Nanobody mutations against a Rhodococcus nitroreductase domain-containing protein

The target is a nitroreductase domain-containing protein from an unclassified Rhodococcus, and the binder is a 122-residue nanobody.

Target sequence: MKTLGKSYKESAQTEAPIARILADRSSPRSFDPDHVIDAESVSSMLEAARWAPSGSNSQPRRFVVGVRGTETFDLLASVLGAGNRLWAPRASMLVLAIRVDTAPDGKPYKTADYDTGQAVACLVIQAHHLGLVARQMAGFDAARAAELLGLSAHLVPRTITAVGAAGSLDALDAGTAEKENEPRERIPLETLVLRRD

Starting nanobody: QVQLQESGGGLVQAGGSLRLSCAVSGSNIKIIFTDWYRQAPGKQRELVASLLGSNKAYYADSVKGRFTITRDNAKNTVYLQMNSLKPEDTAVYYCHAYVRFLGGKGTSYQYWGQGTQVTVSS

A model of the two together, with the target as the first chain:
Amino acid sequence: MKTLGKSYKESAQTEAPIARILADRSSPRSFDPDHVIDAESVSSMLEAARWAPSGSNSQPRRFVVGVRGTETFDLLASVLGAGNRLWAPRASMLVLAIRVDTAPDGKPYKTADYDTGQAVACLVIQAHHLGLVARQMAGFDAARAAELLGLSAHLVPRTITAVGAAGSLDALDAGTAEKENEPRERIPLETLVLRRD
Amino acid sequence: QVQLQESGGGLVQAGGSLRLSCAVSGSNIKIIFTDWYRQAPGKQRELVASLLGSNKAYYADSVKGRFTITRDNAKNTVYLQMNSLKPEDTAVYYCHAYVRFLGGKGTSYQYWGQGTQVTVSS
Repeated sequence: MKTLGKSYKESAQTEAPIARILADRSSPRSFDPDHVIDAESVSSMLEAARWAPSGSNSQPRRFVVGVRGTETFDLLASVLGAGNRLWAPRASMLVLAIRVDTAPDGKPYKTADYDTGQAVACLVIQAHHLGLVARQMAGFDAARAAELLGLSAHLVPRTITAVGAAGSLDALDAGTAEKENEPRERIPLETLVLRRD
Repeated sequence: QVQLQESGGGLVQAGGSLRLSCAVSGSNIKIIFTDWYRQAPGKQRELVASLLGSNKAYYADSVKGRFTITRDNAKNTVYLQMNSLKPEDTAVYYCHAYVRFLGGKGTSYQYWGQGTQVTVSS
């Protein structure tokens, strides 16, 4: 097993034992700006997303992938919101996840958002397995992304995920670094579970 | 080294116009996108306009139809034409750019100008 990706963020403090990869995964904002992602790693992460479950195997998600140095990366970086533009372009890859709203026969996919989120989660876990780190973002101009990419109305941009090698906390501007010092917390298991006998 | 130098701010009456300039200096770089941000007293800095390359512009809703961002490639200068100015446009305006260095690993960096004050009186 390869060395898992790990950032400066602490591992999860868990109430029950979980797989190390799940405890160590975090969403850092600092990426090594000199890291160059290889094509095998890109394919591996997309393959992990491809094998995510979906309702009736409908697979209602698509991706736009920009490796740093390409026009696609530049396009994706340009639609990031004001805060995210400050750090995310240091990543070696940006990935736009797109929800597919309707089947070819015109019927809506009921769980398209849910299925898209699961695929991105698989992509993120695979990045960690490959020794990388990732951060998913909702803070971008989805309408502009759709316009610039020429997307049909049924193809809806949902998140952009930054992927790369972990950077140091010292590399961030003061405002972004302050956000990165916030503790990692979750609500208690007792609160998470509404009913269990 | 890459440097951004703003100019063109000042005091103007409501309904008036100003043109901000941002000169981008540096060698062996590709400018990925350029932005104008503004920050009013007591408010967070906000994105006002963005230009991908030389012809793909974005504008915040509050300035659409009144502001125009353009680039003069020969002078490597980005402009913000501000028409029909309102007192609510009063802020320090900042030029921001993301550039990629053409040698080596293609690393991208962000740069900020010093800011220029725009004051719109009623």

The site is a largely helical stretch of the target, running from acidic E71 and D74 past A77 and S78 to R85, L86 and P89, flanked by loops bearing P33, D34 and G69. Numbering is sequential along each chain, without an antibody scheme. All structures and binding outcomes here are computed, with no affinity measurements behind them. Mutations are always in the nanobody, and each trial is built on and compared with the reference, the best design so far.

1. F33→W + D35→R. In CDR1, F33 rests against target A77, S78 and R85, while D35 forms a salt bridge with R85. The pair is strongly disfavored by the calculation, which finds no reliable binding geometry. Arginine would put a positive charge beside R85, and tryptophan may crowd the helix, but their effects cannot be separated.

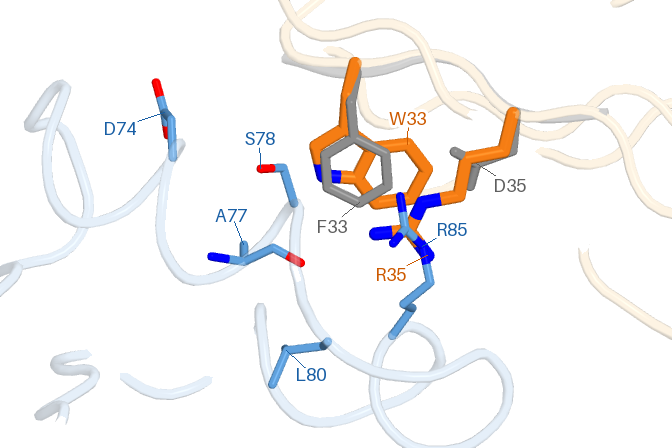
F33→W + D35→R laid onto the earlier pose near A77, S78 and R85, with old side chains gray, new ones orange and target residues blue. Dashes in these pictures mark polar contacts in a single prediction; the discussion ignores those that don't recur across predictions.

2. Y98→S + R100→E. These CDR3 residues meet different patches of the target: Y98 touches P89, and R100 lies against G69 and pairs with D74. Predicted affinity decreases sharply, and the nanobody cannot be placed with confidence. Glutamate probably repels D74, while serine gives up the ring that covered the proline.

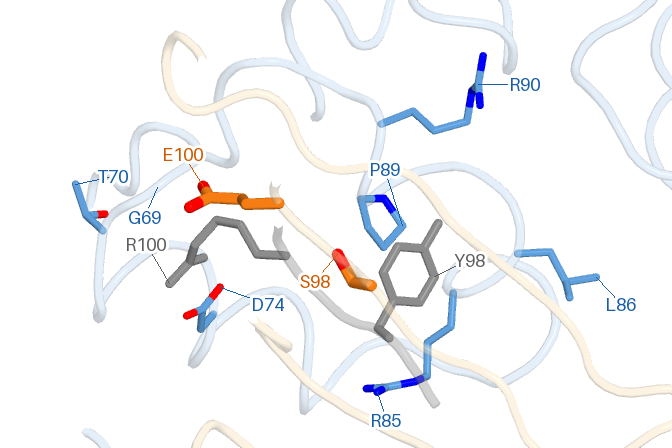
Y98→S + R100→E with target G69, D74 and P89.

3. T107→N + Q110→Y. Further along CDR3, T107 touches target P33 and hydrogen-bonds to D34. Q110 lies against target L86 and hydrogen-bonds to its backbone. The calculation disfavors this variant, and its pose is uncertain. Either hydrogen bond could be disrupted, or tyrosine may be too bulky here.

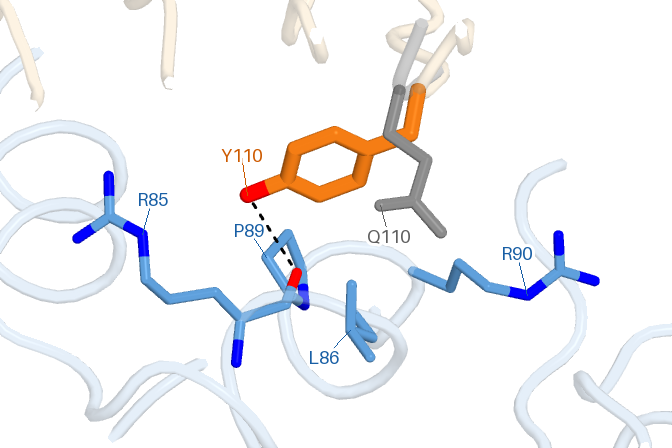
Q110→Y beside target R85, L86, P89 and R90.

4. F33→S + S50→D. F33 covers target A77, S78 and R85, and S50 in CDR2 hydrogen-bonds to R85. The result is a large decrease in predicted affinity, with no dependable model of the complex. Aspartate looks like a natural partner for R85, but any benefit may be outweighed by losing the ring or by placing another acid near the nanobody's own D35.

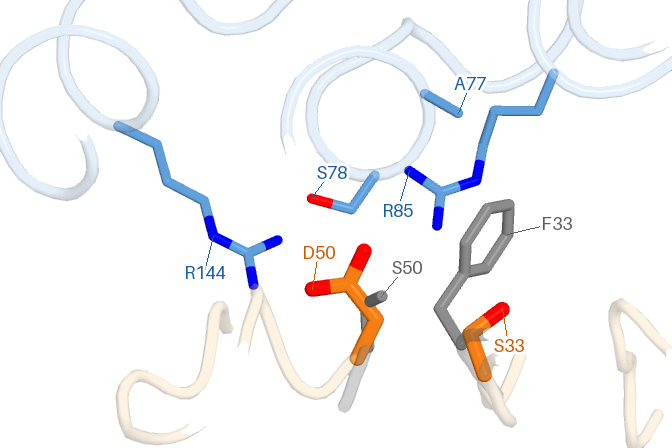
F33→S + S50→D laid onto the earlier pose near target A77, S78, R85 and R144.

5. Y109→R. This CDR3 tyrosine makes no consistent contact with the target. Predicted affinity increases greatly, and the variant becomes the reference. R109 forms a salt bridge with target D34; elsewhere, nanobody L47 now touches A82 and H96 touches L86. The likely reason is that a long, positive side chain reaches an acidic loop residue, putting an idle position to work.

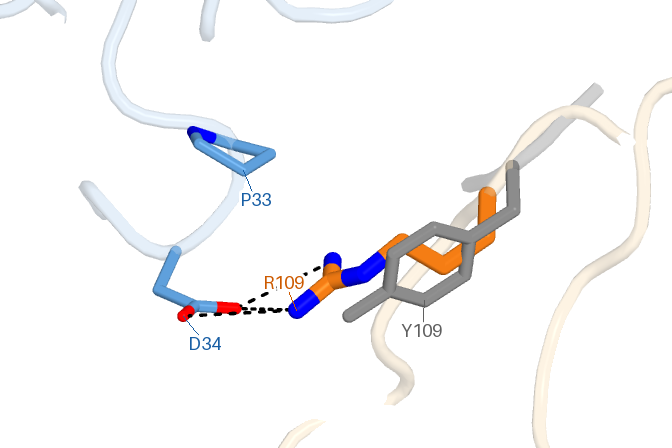
Y109→R with target P33 and D34.

6. I32→V + Y98→F. I32 in CDR1 leans on target D74, and Y98 on P89. These conservative mutations are together strongly disfavored by the calculation. V32 still touches D74, F98 contacts F73 as well as P89, and nanobody F33 lies against R85. Nothing in these contacts explains the loss.

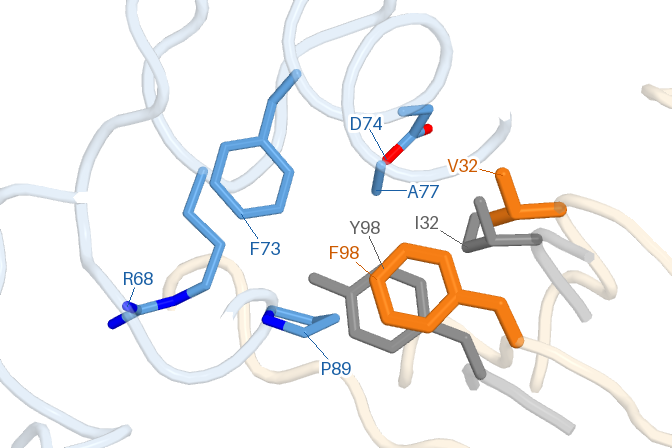
I32→V + Y98→F with target F73, D74 and P89.

7. Y98→F. On its own, this mutation removes just the hydroxyl from the ring next to target P89. Predicted affinity decreases steeply. F98 now sits among target R85, L86, P89 and R90, and nanobody K105 touches V36. The mutation is therefore enough to do harm in this background, although the contacts do not show why.

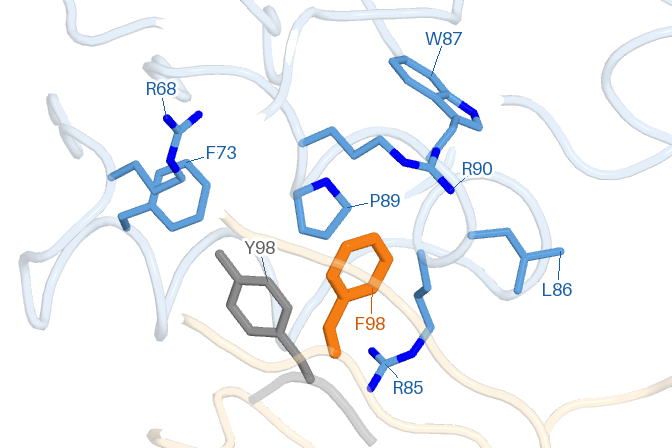
Y98→F among target R85, L86, P89 and R90.

8. I32→L + Y98→P. The starting side chains contact target D74 and P89, respectively. The calculation comes down heavily against the pair and yields no trustworthy pose. Proline removes the aromatic ring and may distort the base of CDR3, though leucine's different branching could also contribute.

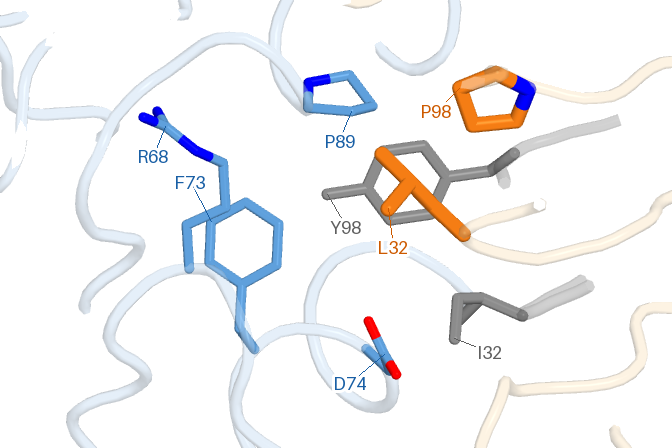
I32→L + Y98→P near target F73, D74 and P89.

9. Y98→F + Q110→L. Y98 touches target P89, while Q110 contacts L86 and hydrogen-bonds to its backbone. This combination is favored by the calculation, and both mutations enter the reference. The nanobody shifts: L110 settles against target W87, P89 and R90, and F98 against F73, A77 and P89. F33 trades S78 for P89 while lying against R85, and R100 presses on D74. Framework Y37 and L47 lose their contacts with A82 and R85, respectively. Comparison with trial 7 shows that adding L110 turns the F98 variant from a loss into a gain, probably by supporting a pose in which both side chains cover nonpolar surface. L110 is not tested with Y98.

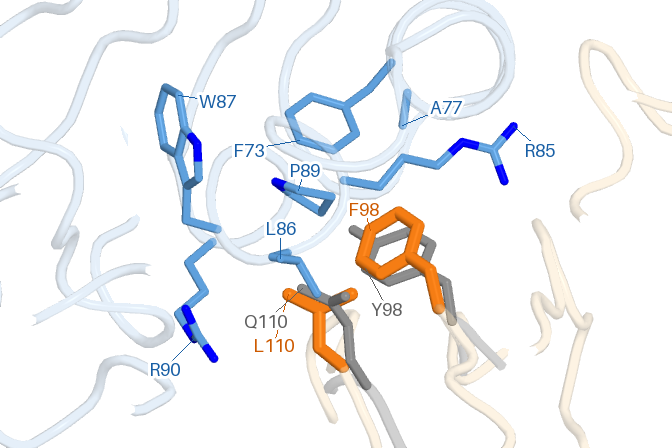
Y98→F + Q110→L with target F73, A77, W87, P89 and R90.

10. I32→V + S108→G. I32 contacts target D74, and S108 in CDR3 rests on R68. Predicted affinity increases, so both mutations are carried forward. V32 keeps its contact, while G108 only grazes R68. Nanobody K30 gains a salt bridge to D74, F98 reaches R68, and G106 makes a main-chain hydrogen bond with R68. Glycine may let CDR3 lie closer to the target loop, but neither mutation is isolated.

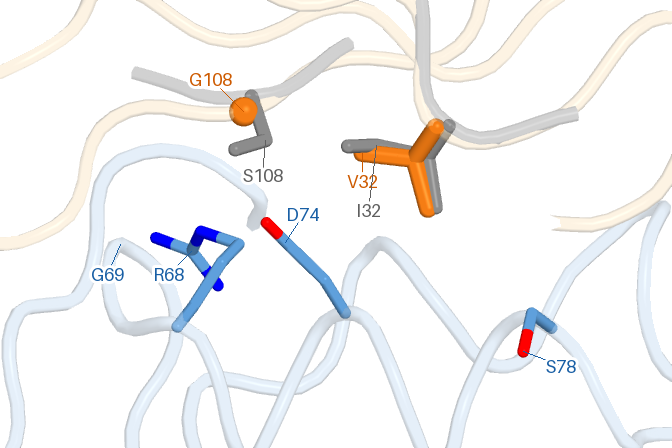
I32→V + S108→G with target R68, G69 and D74.

11. L52→N. In the current reference, this CDR2 leucine lies against target R85. The mutation is strongly disfavored by the calculation. N52 makes only glancing contact with target S78 and R144, and nanobody K56 comes close to the like-charged R144. New contacts from Y37 and L47 to A82 do not compensate. Asparagine is probably a poor substitute for leucine's nonpolar surface against the arginine side chain.

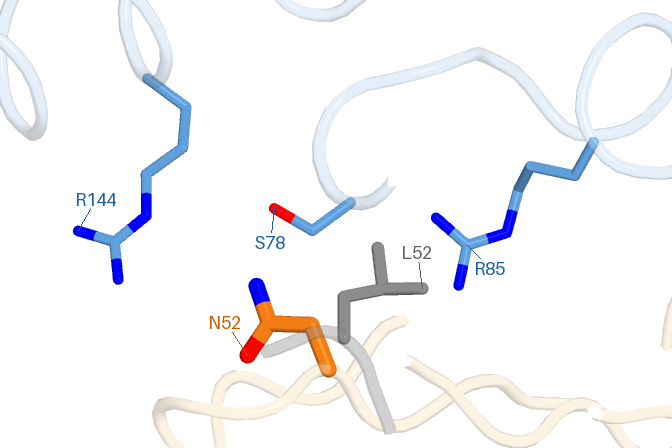
L52→N with target S78, R85 and R144.

12. V32→I + R109→Y. Both mutations restore starting residues. V32 touches target D74; R109 rests on P33, hydrogen-bonds to its backbone and pairs with D34, despite lying near positive R68. There is a large drop in predicted affinity. I32 still meets D74, and Y109 touches P33 and hydrogen-bonds to D34, but the salt bridge is gone. So are the S50 bond to R85, the F98 contact with R68 and the main-chain bond from G106 to R68, although L47 regains A82. Trial 5 suggests that losing the arginine matters, but I32 may share the cost.

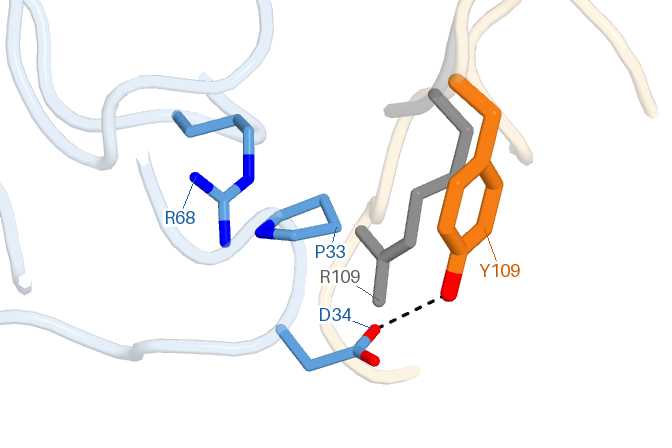
R109→Y beside target P33, D34 and R68.

13. F98→W + L110→Y. F98 fits against target R68, F73, A77 and P89, and L110 against W87, P89 and R90. The calculation strongly disfavors the pair, leaving the binding mode unresolved. Enlarging both side chains probably overfills the space around P89.

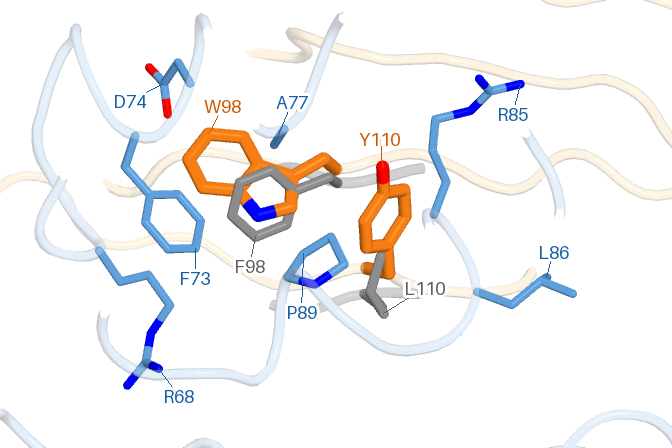
F98→W + L110→Y laid onto the earlier pose near target F73, A77, L86 and P89.

14. L52→W + G108→K. L52 contacts target R85, and G108 just brushes R68. Predicted affinity decreases markedly, and no convincing complex emerges. Tryptophan may be too large, while lysine would restrict the loop and bring positive charge toward R68; either could be responsible.

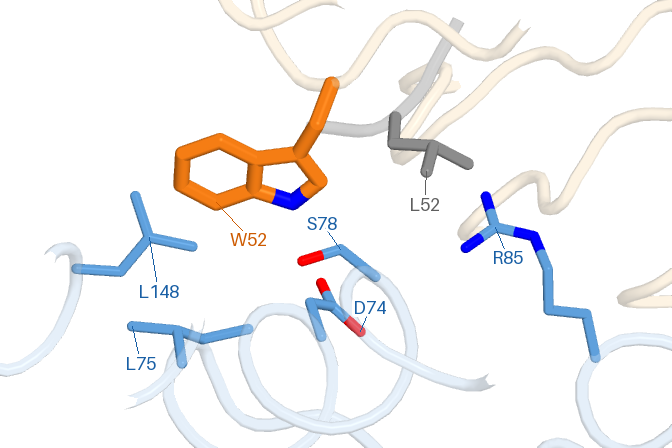
L52→W near target S78, R85 and L148.

15. R100→K. R100 lies against target G69 and D74, hydrogen-bonds to the G69 backbone and forms salt bridges with E71 and D74. Although it preserves the charge, the mutation is strongly disfavored by the calculation. K100 keeps the G69 hydrogen bond and the D74 salt bridge but no longer reaches E71. Nanobody K30 also loses E71, F98 loses A77, and T107 loses its main-chain bond to G69, while L47 gains A82. Arginine's broad guanidinium group apparently ties this patch together in a way that lysine's amine cannot.

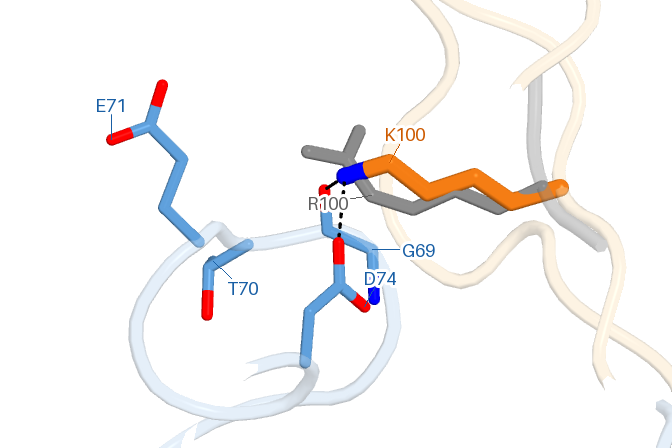
R100→K with target G69, E71 and D74.

The best design overall comes from trial 10 and carries I32→V + Y98→F + S108→G + Y109→R + Q110→L. Its predicted affinity is far higher than that of the start, and its interface is modelled with confidence.

Final nanobody: QVQLQESGGGLVQAGGSLRLSCAVSGSNIKIVFTDWYRQAPGKQRELVASLLGSNKAYYADSVKGRFTITRDNAKNTVYLQMNSLKPEDTAVYYCHAFVRFLGGKGTGRLYWGQGTQVTVSS

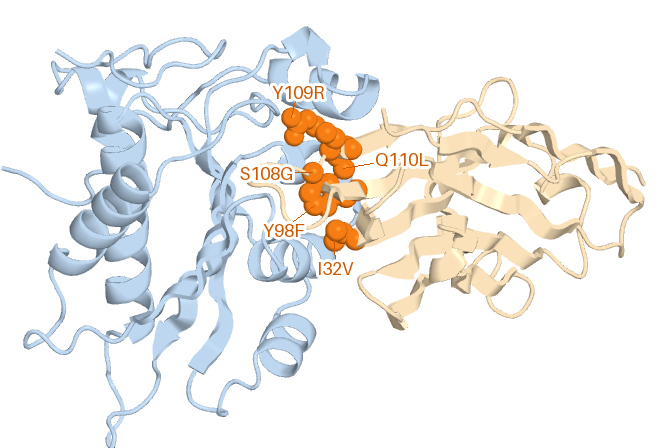
The final complex, with the target pale blue, the nanobody pale orange and side chains that differ from the start shown as orange spheres.

Against this target, the predictions favor positive side chains facing the acidic patches. Nanobody R109 pairs with target D34, and R100 spans E71 and D74 with support from K30. Single mutations support arginine over tyrosine at 109 and over lysine at 100. Around target R85, the favored design keeps acidic D35, hydrogen-bonding S50 and nonpolar F33 and L52, although only position 52 is tested alone.

The surface formed by target F73, A77, W87 and P89 appears to suit moderately sized hydrophobic residues, with F98 favored in the company of L110 and disfavored without it. V32 and G108 are favored as a pair, in a model where the CDR3 backbone hydrogen-bonds to target R68 and G69.

The predictions argue against asparagine at 52 and, less directly because the mutations come in pairs, against reversing the charges at 35 and 100, replacing the rings at 33 and 98 with serine, or putting proline at 98. The same caution applies to tryptophan at 33, 52 or 98, tyrosine at 110 and lysine at 108.